Side-chain swaps in a nanobody designed against a VRR-NUC domain-containing protein

The target was a VRR-NUC domain-containing protein from Hyphomicrobiales.

Target sequence: MATPRRIPEWRLQHAAIKALFQARKEGMALRYAASMNAGLRSPRDRAIAKATGMAAGEPDLNIYLPKGRLLQIEYKTEDGELSSEQIDAHAEILDLGFPPVAVVVAKDEDDAANQTLKLVRQRIQDIQ

Starting nanobody, numbered sequentially along the chain: QVQLQESGGGLVQAGGSLRLSCAASGTIDRINWKGWYRQAPGKERELVASIRSSGKIKYADSVKGRFTISRDNAKNTVYLQMNSLKPEDTAVYYCAVLVSVRGPPRRYGTYWGQGTQVTVSS

Modelled complex:
Amino acid sequence: MATPRRIPEWRLQHAAIKALFQARKEGMALRYAASMNAGLRSPRDRAIAKATGMAAGEPDLNIYLPKGRLLQIEYKTEDGELSSEQIDAHAEILDLGFPPVAVVVAKDEDDAANQTLKLVRQRIQDIQ
Amino acid sequence: QVQLQESGGGLVQAGGSLRLSCAASGTIDRINWKGWYRQAPGKERELVASIRSSGKIKYADSVKGRFTISRDNAKNTVYLQMNSLKPEDTAVYYCAVLVSVRGPPRRYGTYWGQGTQVTVSS
């Protein structure tokens, strides 16, 4: 009668970060930083975050690649949906001429890590 | 699965006009953003015009007043009317769409057309 356990989105991102850390350690030319949009905040901390520029819908992860390229990733479970704020942010990023935000829909941690590394390798190879 | 079919490119004299079309087909729940990009040889791909599901439109400064983006939502089609064409407008033009795809799981993606050549002779 146990409810099947769902893997929370942060675990998908955590697995991806571990893979990126290892790839960097092995010599891949990249830098990554999370946006940290998620989390519980006191009313004061929410006000400070908003006042200092935290934006609704910002992609979860920014990856900086050679030749000034940017790869942005949103992580979702198979049940997950983009919020309207995320959709608007993704469209605004496109309007500014950046590459599309990649949405990684992953079934588990290994899947998230593998898709992330594939995207990075693809983007490095596509740099012209 | 989303496919884009571009048409309307070609060779035209400076001052002339062309109308590009891009029809999206496949398993589409919603198209949230539609855009036209162009890429000239040796240059970065650049946004030319976009239209959001809300109807909000954006143009690159270099094409304002000459190009018009429009859509037919019933046909999942986006158009680019290109007037007063200049040799500098010569490029491969690509359409792109940001879509949500129905299914378990629901998926989101940006899909690109194969590109259509526009050549503007002086």
């Amino acid at each position: 009668m146990a409810t099947p356990r769902r893997i929370p989105e942060w675990r998908l991102q955590h697995a991806a970060i571990k893979a990126l850390f290892q790839a960097r350690k092995e010599g891949m030319a990249l830098r990554y930083a999370a946006s940290m949009n998620a989390g519980l905040r006191s009313p004061r901390d929410r006000a400070i975050a908003k006042a200092t520029g935290m934006a609704a819908g910002e992609p979860d992860l920014n990856i900086y690649l050679p030749k000034g390229r940017l790869l942005q990733i949103e992580y979702k479970t198979e049940d997950g949906e983009l919020s309207s704020e995320q959709i608007d942010a993704h469209a605004e990023i496109l309007d500014l001429g950046f590459p599309p935000v990649a949405v990684v829909v992953a079934k588990d941690e290994d899947d998230a890590a593998n898709q992330t590394l594939k995207l990075v390798r693809q983007r490095i190879q596509d740099i012209q | 699965q989303v496919q884009l079919q571009e048409s309307g490119g070609g060779l035209v004299q400076a001052g002339g006009s062309l109308r590009l079309s891009c029809a999206a087909s496949g398993t589409i729940d919603r198209i949230n953003w539609k855009g036209w990009y162009r890429q000239a040889p040796g240059k970065e791909r650049e946004l030319v015009a976009s239209i959001r599901s809300s109807g909000k439109i954006k143009y690159a400064d270099s094409v304002k007043g000459r190009f018009t983006i429009s859509r037919d939502n019933a046909k999942n089609t986006v158009y680019l009317q290109m007037n007063s064409l200049k040799p500098e407008d010569t490029a491969v033009y690509y359409c792109a769409v940001l879509v949500s795809v129905r299914g378990p799981p629901r998926r989101y993606g940006t899909y690109w057309g194969q590109g259509t050549q526009v050549t503007v002779s002086s």

All structures and effects on binding below are computed estimates, presumably reasonable but never measured.

The first design, R52F/R106V, replaced two binder arginines. R52 in CDR2 had lain against target A91 and E92 and formed a salt bridge with D95, while R106 in CDR3 had paired with target E81. The swaps amounted to a predicted downgrade to binding. No reliable pose emerged, plausibly because hydrophobic side chains could not replace the charge pairs. The starting nanobody remained the baseline.

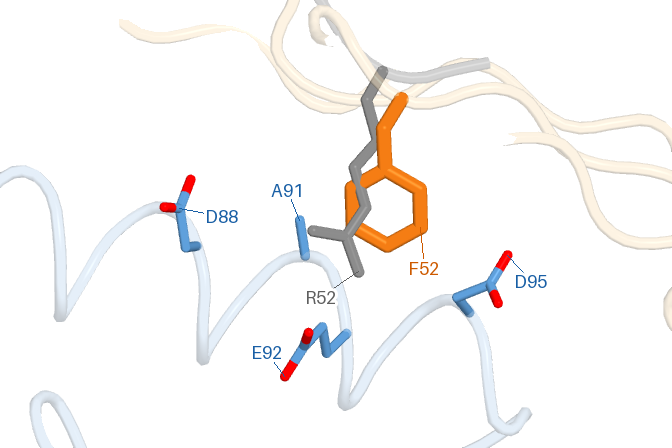
R52F near target D88, A91, E92 and D95, with the old side chain gray, the new one orange and target residues blue. Throughout, dashed lines are the polar contacts of just the one model drawn; the text follows the consensus of the predictions, so the two can differ.

S50K changed a CDR2 serine that had hydrogen-bonded to target D95. The interaction between the target and this variant was predicted to suffer. Its placement was uncertain, but lysine may have been too long for the site despite its complementary charge.

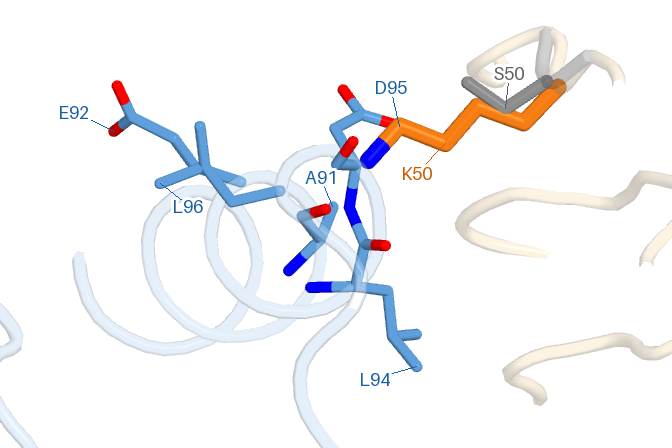
S50K, laid onto the baseline pose, near target A91, L94 and D95.

W33R/R52P/R106N/Y108R replaced both arginines and two aromatics. W33 in CDR1 had touched target A91 and L94 and hydrogen-bonded to D95. Y108 in CDR3 had rested on target E81, L82 and V103 and bonded to the L82 backbone. With these swaps, the modelled complex seemed more loosely bound. It lacked a dependable geometry, and no single swap could be blamed.

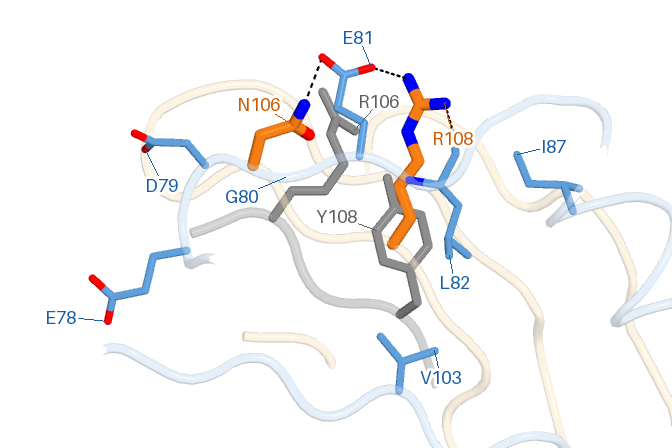
Y108R and R106N near target E81, L82 and V103.

K56S/Y108W changed a CDR2 lysine with no stable target contact and enlarged the tyrosine lying on target L82. The computed outcome was a complex of about unchanged stability, so the baseline was kept. Binder S56 remained unengaged, while W108 touched target G80, E81, L82 and I87. The broader ring perhaps offset the lost backbone hydrogen bond.

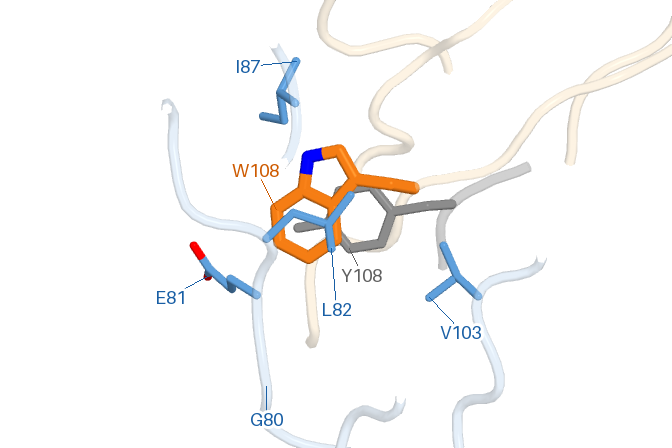
Y108W near target G80, E81, L82, I87 and V103.

S50L/Y108F removed the hydroxyls from two residues that had bonded to target D95 and the L82 backbone. Once these swaps were introduced, the predicted interaction weakened. New contacts could not be assigned; either missing hydroxyl, or the bulk of leucine, might have been responsible.

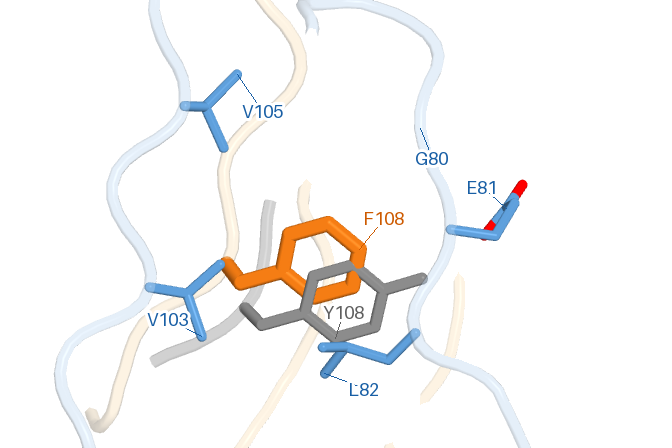
Y108F near target E81, L82 and V103.

R52D reversed the charge of the arginine paired with target D95. It was best read as a downgrade to expected binding. Although the pose was unresolved, a lost salt bridge and repulsion from target D88, E92 and D95 offered a likely explanation.

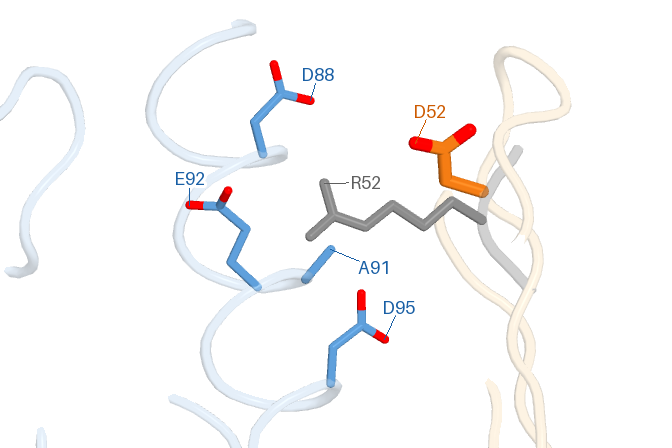
R52D near target D88, A91, E92 and D95.

S50D/L98F/Y108R/T110N revisited the partners of target D95 and L82 and changed two more CDR3 residues. L98 had touched target H90, A91 and L94, and T110 had touched target P100. The modelled interaction with the target suffered. No trustworthy arrangement was found, leaving the effects of altered charge and altered packing inseparable.

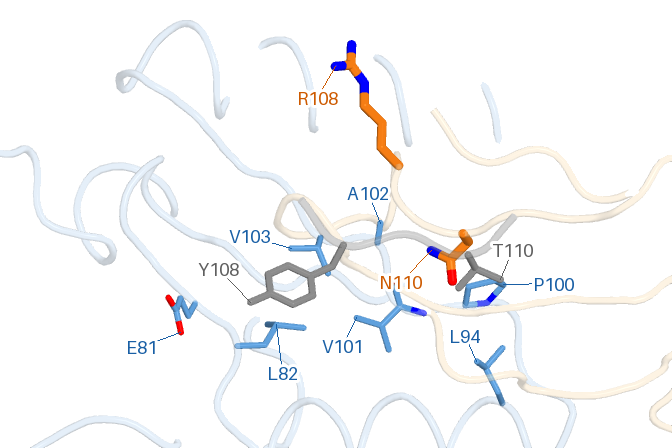
Y108R and T110N, laid onto the baseline pose, near target E81, L82, P100 and V103.

N32W enlarged a CDR1 residue that had rested against target I87. With this swap, the predicted complex seemed far more tightly bound, and the design became the baseline. W32 still touched I87, and its large ring probably covered that hydrophobic side chain better than polar asparagine had. The gain came although binder E44, Y108 and W112 lost their contacts with target R69, E81 and P100, respectively.

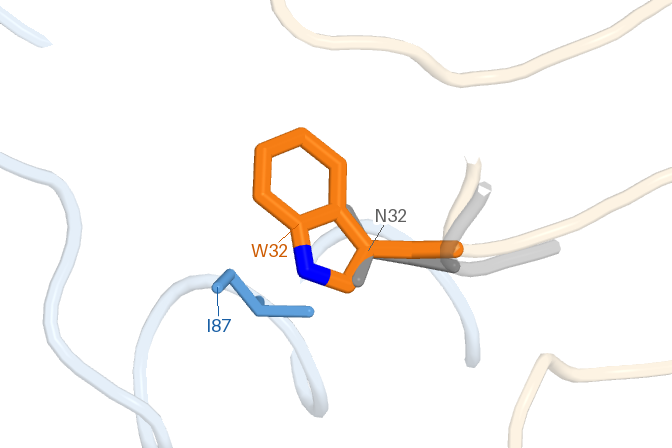
N32W beside target I87.

W33F/K58N altered two partners of target D95: W33 had hydrogen-bonded to it, and K58 in CDR2 had lain against it and bonded to its backbone. The predicted outcome was a destabilized complex. Binder F33 touched target A91, L94 and D95 but had no hydrogen-bond donor, and N58 only grazed D95. Poorer polar anchoring there was the likely cause.

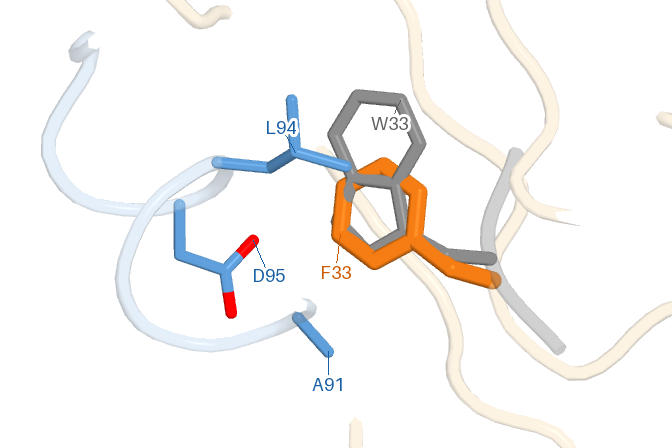
W33F near target A91, L94 and D95.

R107P/Y108T changed neighbouring CDR3 residues. In the baseline, R107 had bonded to the backbone of target V105, and Y108 had covered target L82, V103 and V105. Once the pair was introduced, the computed interaction weakened greatly. P107 made no lasting contact, and T108 reached only L82. The lost packing and hydrogen bond, perhaps with a stiffened loop, apparently outweighed restored contacts from binder E44 and W112.

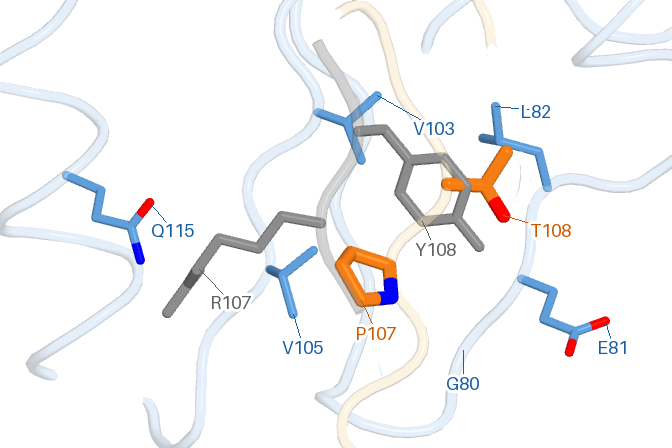
Y108T and R107P near target L82, V103 and V105.

S50D, this time alone, replaced the serine bonded to target D95. It represented a predicted downgrade to binding. The new carboxylate sat close to D95, and binder W33, R52 and K58 lost their polar bonds to that residue, although framework Y37 gained one. Repulsion between like charges probably disrupted the network.

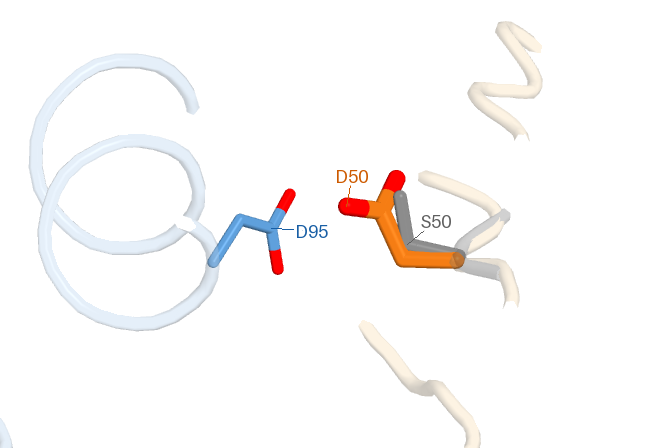
S50D beside target D95, with the earlier binder laid onto the new pose.

W32K/W33Y/R106P/Y108W changed the CDR1 tryptophans on target I87, A91, L94 and D95, the arginine paired with target E81, and the tyrosine over target L82. The interaction between the target and this variant was expected to suffer severely. The nanobody could not be placed with confidence. Losing the ring at binder position 32 or the salt bridge may have contributed, but neither was isolated.

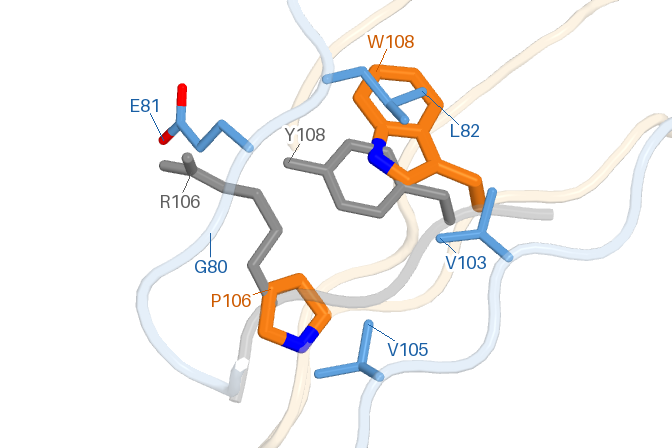
Y108W and R106P near target E81, L82, V103 and V105.

In W32F/L98G/P105F/R106K, the outgoing binder residues had contacted target I87 (W32), H90 and L94 (L98), E78 and V105 (P105), and E81 (R106). With these swaps, the modelled complex seemed more loosely held. F32, F105 and K106 kept those partners, whereas G98 had none. Binder W33 and K58 lost their hydrogen bonds to target D95, while Y37 gained one and R52 paired with target D88. A cavity left by glycine was one possible cause.

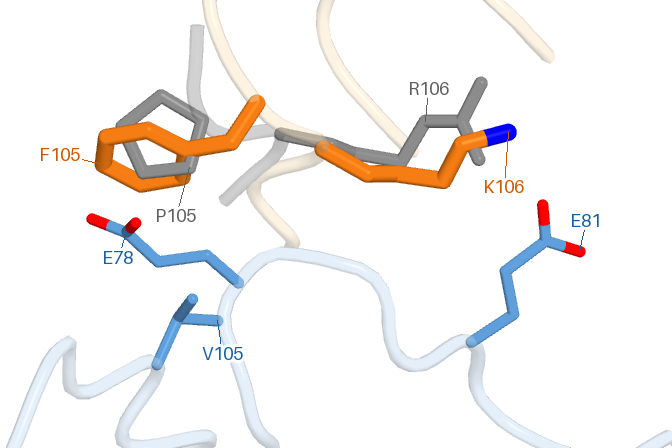
R106K and P105F near target E78, E81 and V105.

K34E/V99A changed a CDR1 and a CDR3 residue, neither of which had consistently touched the target. The computed outcome was a more stable complex, and both swaps joined N32W in the baseline. Neither new residue engaged the target, so the contacts did not explain the gain.

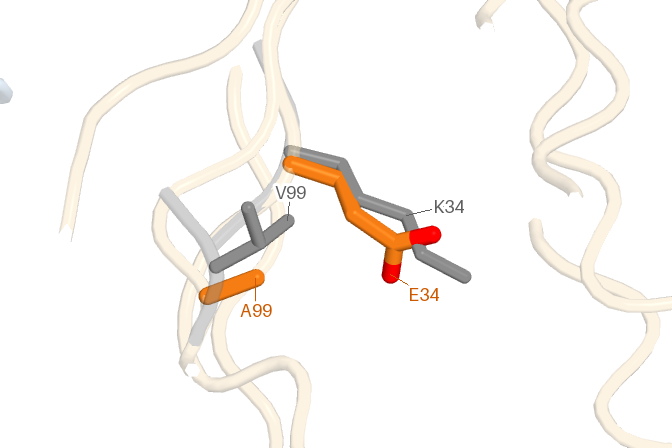
K34E and V99A, with no target residue near enough to be drawn.

W32Y/W33I/R106K/Y108W replaced the rings on target I87 and on A91 and L94, along with the CDR3 partners of target E81, L82 and V103. Once these swaps were made, the predicted interaction weakened. Y32 and K106 kept their partners, and W108 reached target V105 but lacked the bond to L82. I33 touched target I87 and A91 but neither L94 nor D95. Binder R52 shifted from target D95 to D88, and K58 also let go of D95. This thinner network probably mattered, despite a new bond from binder Y37.

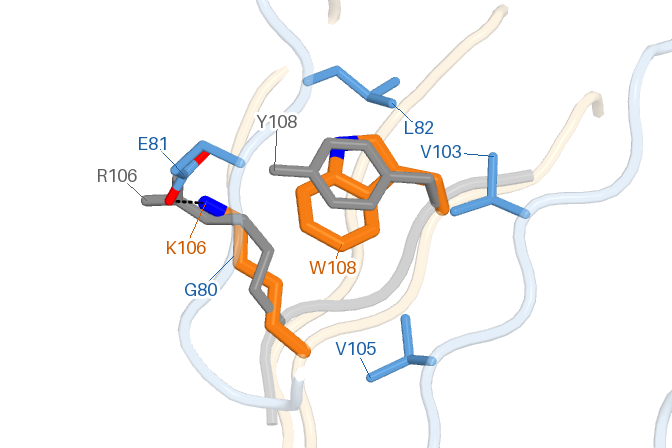
Y108W and R106K near target E81, L82, V103 and V105.

R30D/W32Y/W33Y/Y108W changed a CDR1 arginine without a regular target partner, plus the same aromatics on target I87, on A91, L94 and D95, and on E81, L82 and V103. The set amounted to a predicted upgrade to binding and became the baseline. D30 stayed unengaged, Y32 stayed on I87, and W108 covered target E81, L82, V103 and V105. Y33 preserved both the packing and the D95 hydrogen bond, and binder R52 bridged target D88 and D95 together, although K58 and L98 lost contacts. Because the preceding design shared W32Y/Y108W, the difference between them lay at binder positions 30, 33 or 106, with the retained donor at 33 a plausible contributor.

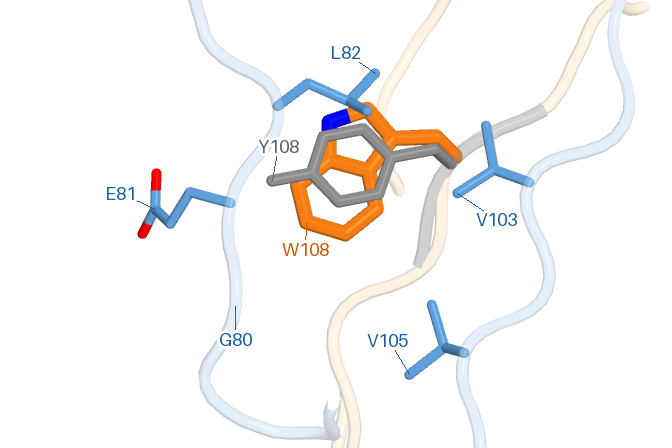
Y108W near target G80, E81, L82, V103 and V105.

The best design overall carried R30D/N32Y/W33Y/K34E/V99A/Y108W. It was predicted to bind far better than the starting nanobody, with moderate confidence in the modelled interface.

Final sequence: QVQLQESGGGLVQAGGSLRLSCAASGTIDDIYYEGWYRQAPGKERELVASIRSSGKIKYADSVKGRFTISRDNAKNTVYLQMNSLKPEDTAVYYCAVLASVRGPPRRWGTYWGQGTQVTVSS

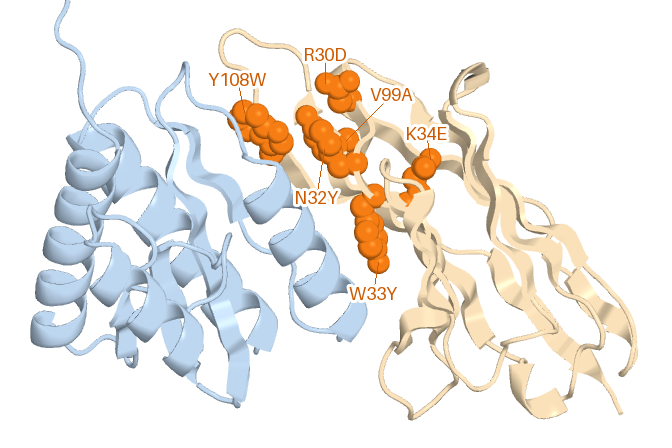
The final complex, with the target pale blue, the binder pale orange and side chains that differ from the start as orange spheres.

Taken together, the predictions favored aromatic cover for the target's hydrophobic patches, with donors and positive charges facing its acids. The clearest preference was for an aromatic at binder position 32 against target I87: tryptophan gave a large gain alone, and tyrosine served in combination. Position 33 appeared to need a ring that could also hydrogen-bond to target D95, supported by a small serine at 50 and an arginine at 52. In CDR3, the favored designs kept R106 against target E81 and tyrosine or tryptophan at 108 over target L82 and V103. Binder Y37, L47, P105, T110 and W112 completed the interface, and K34E/V99A helped as a pair without direct contact.

The predictions disfavored aspartate at binder positions 50 or 52 and lysine at 50. Designs that removed the donor at 33, the ring at 108 or the arginine at 106 also fared worse, although those swaps were only tried alongside others.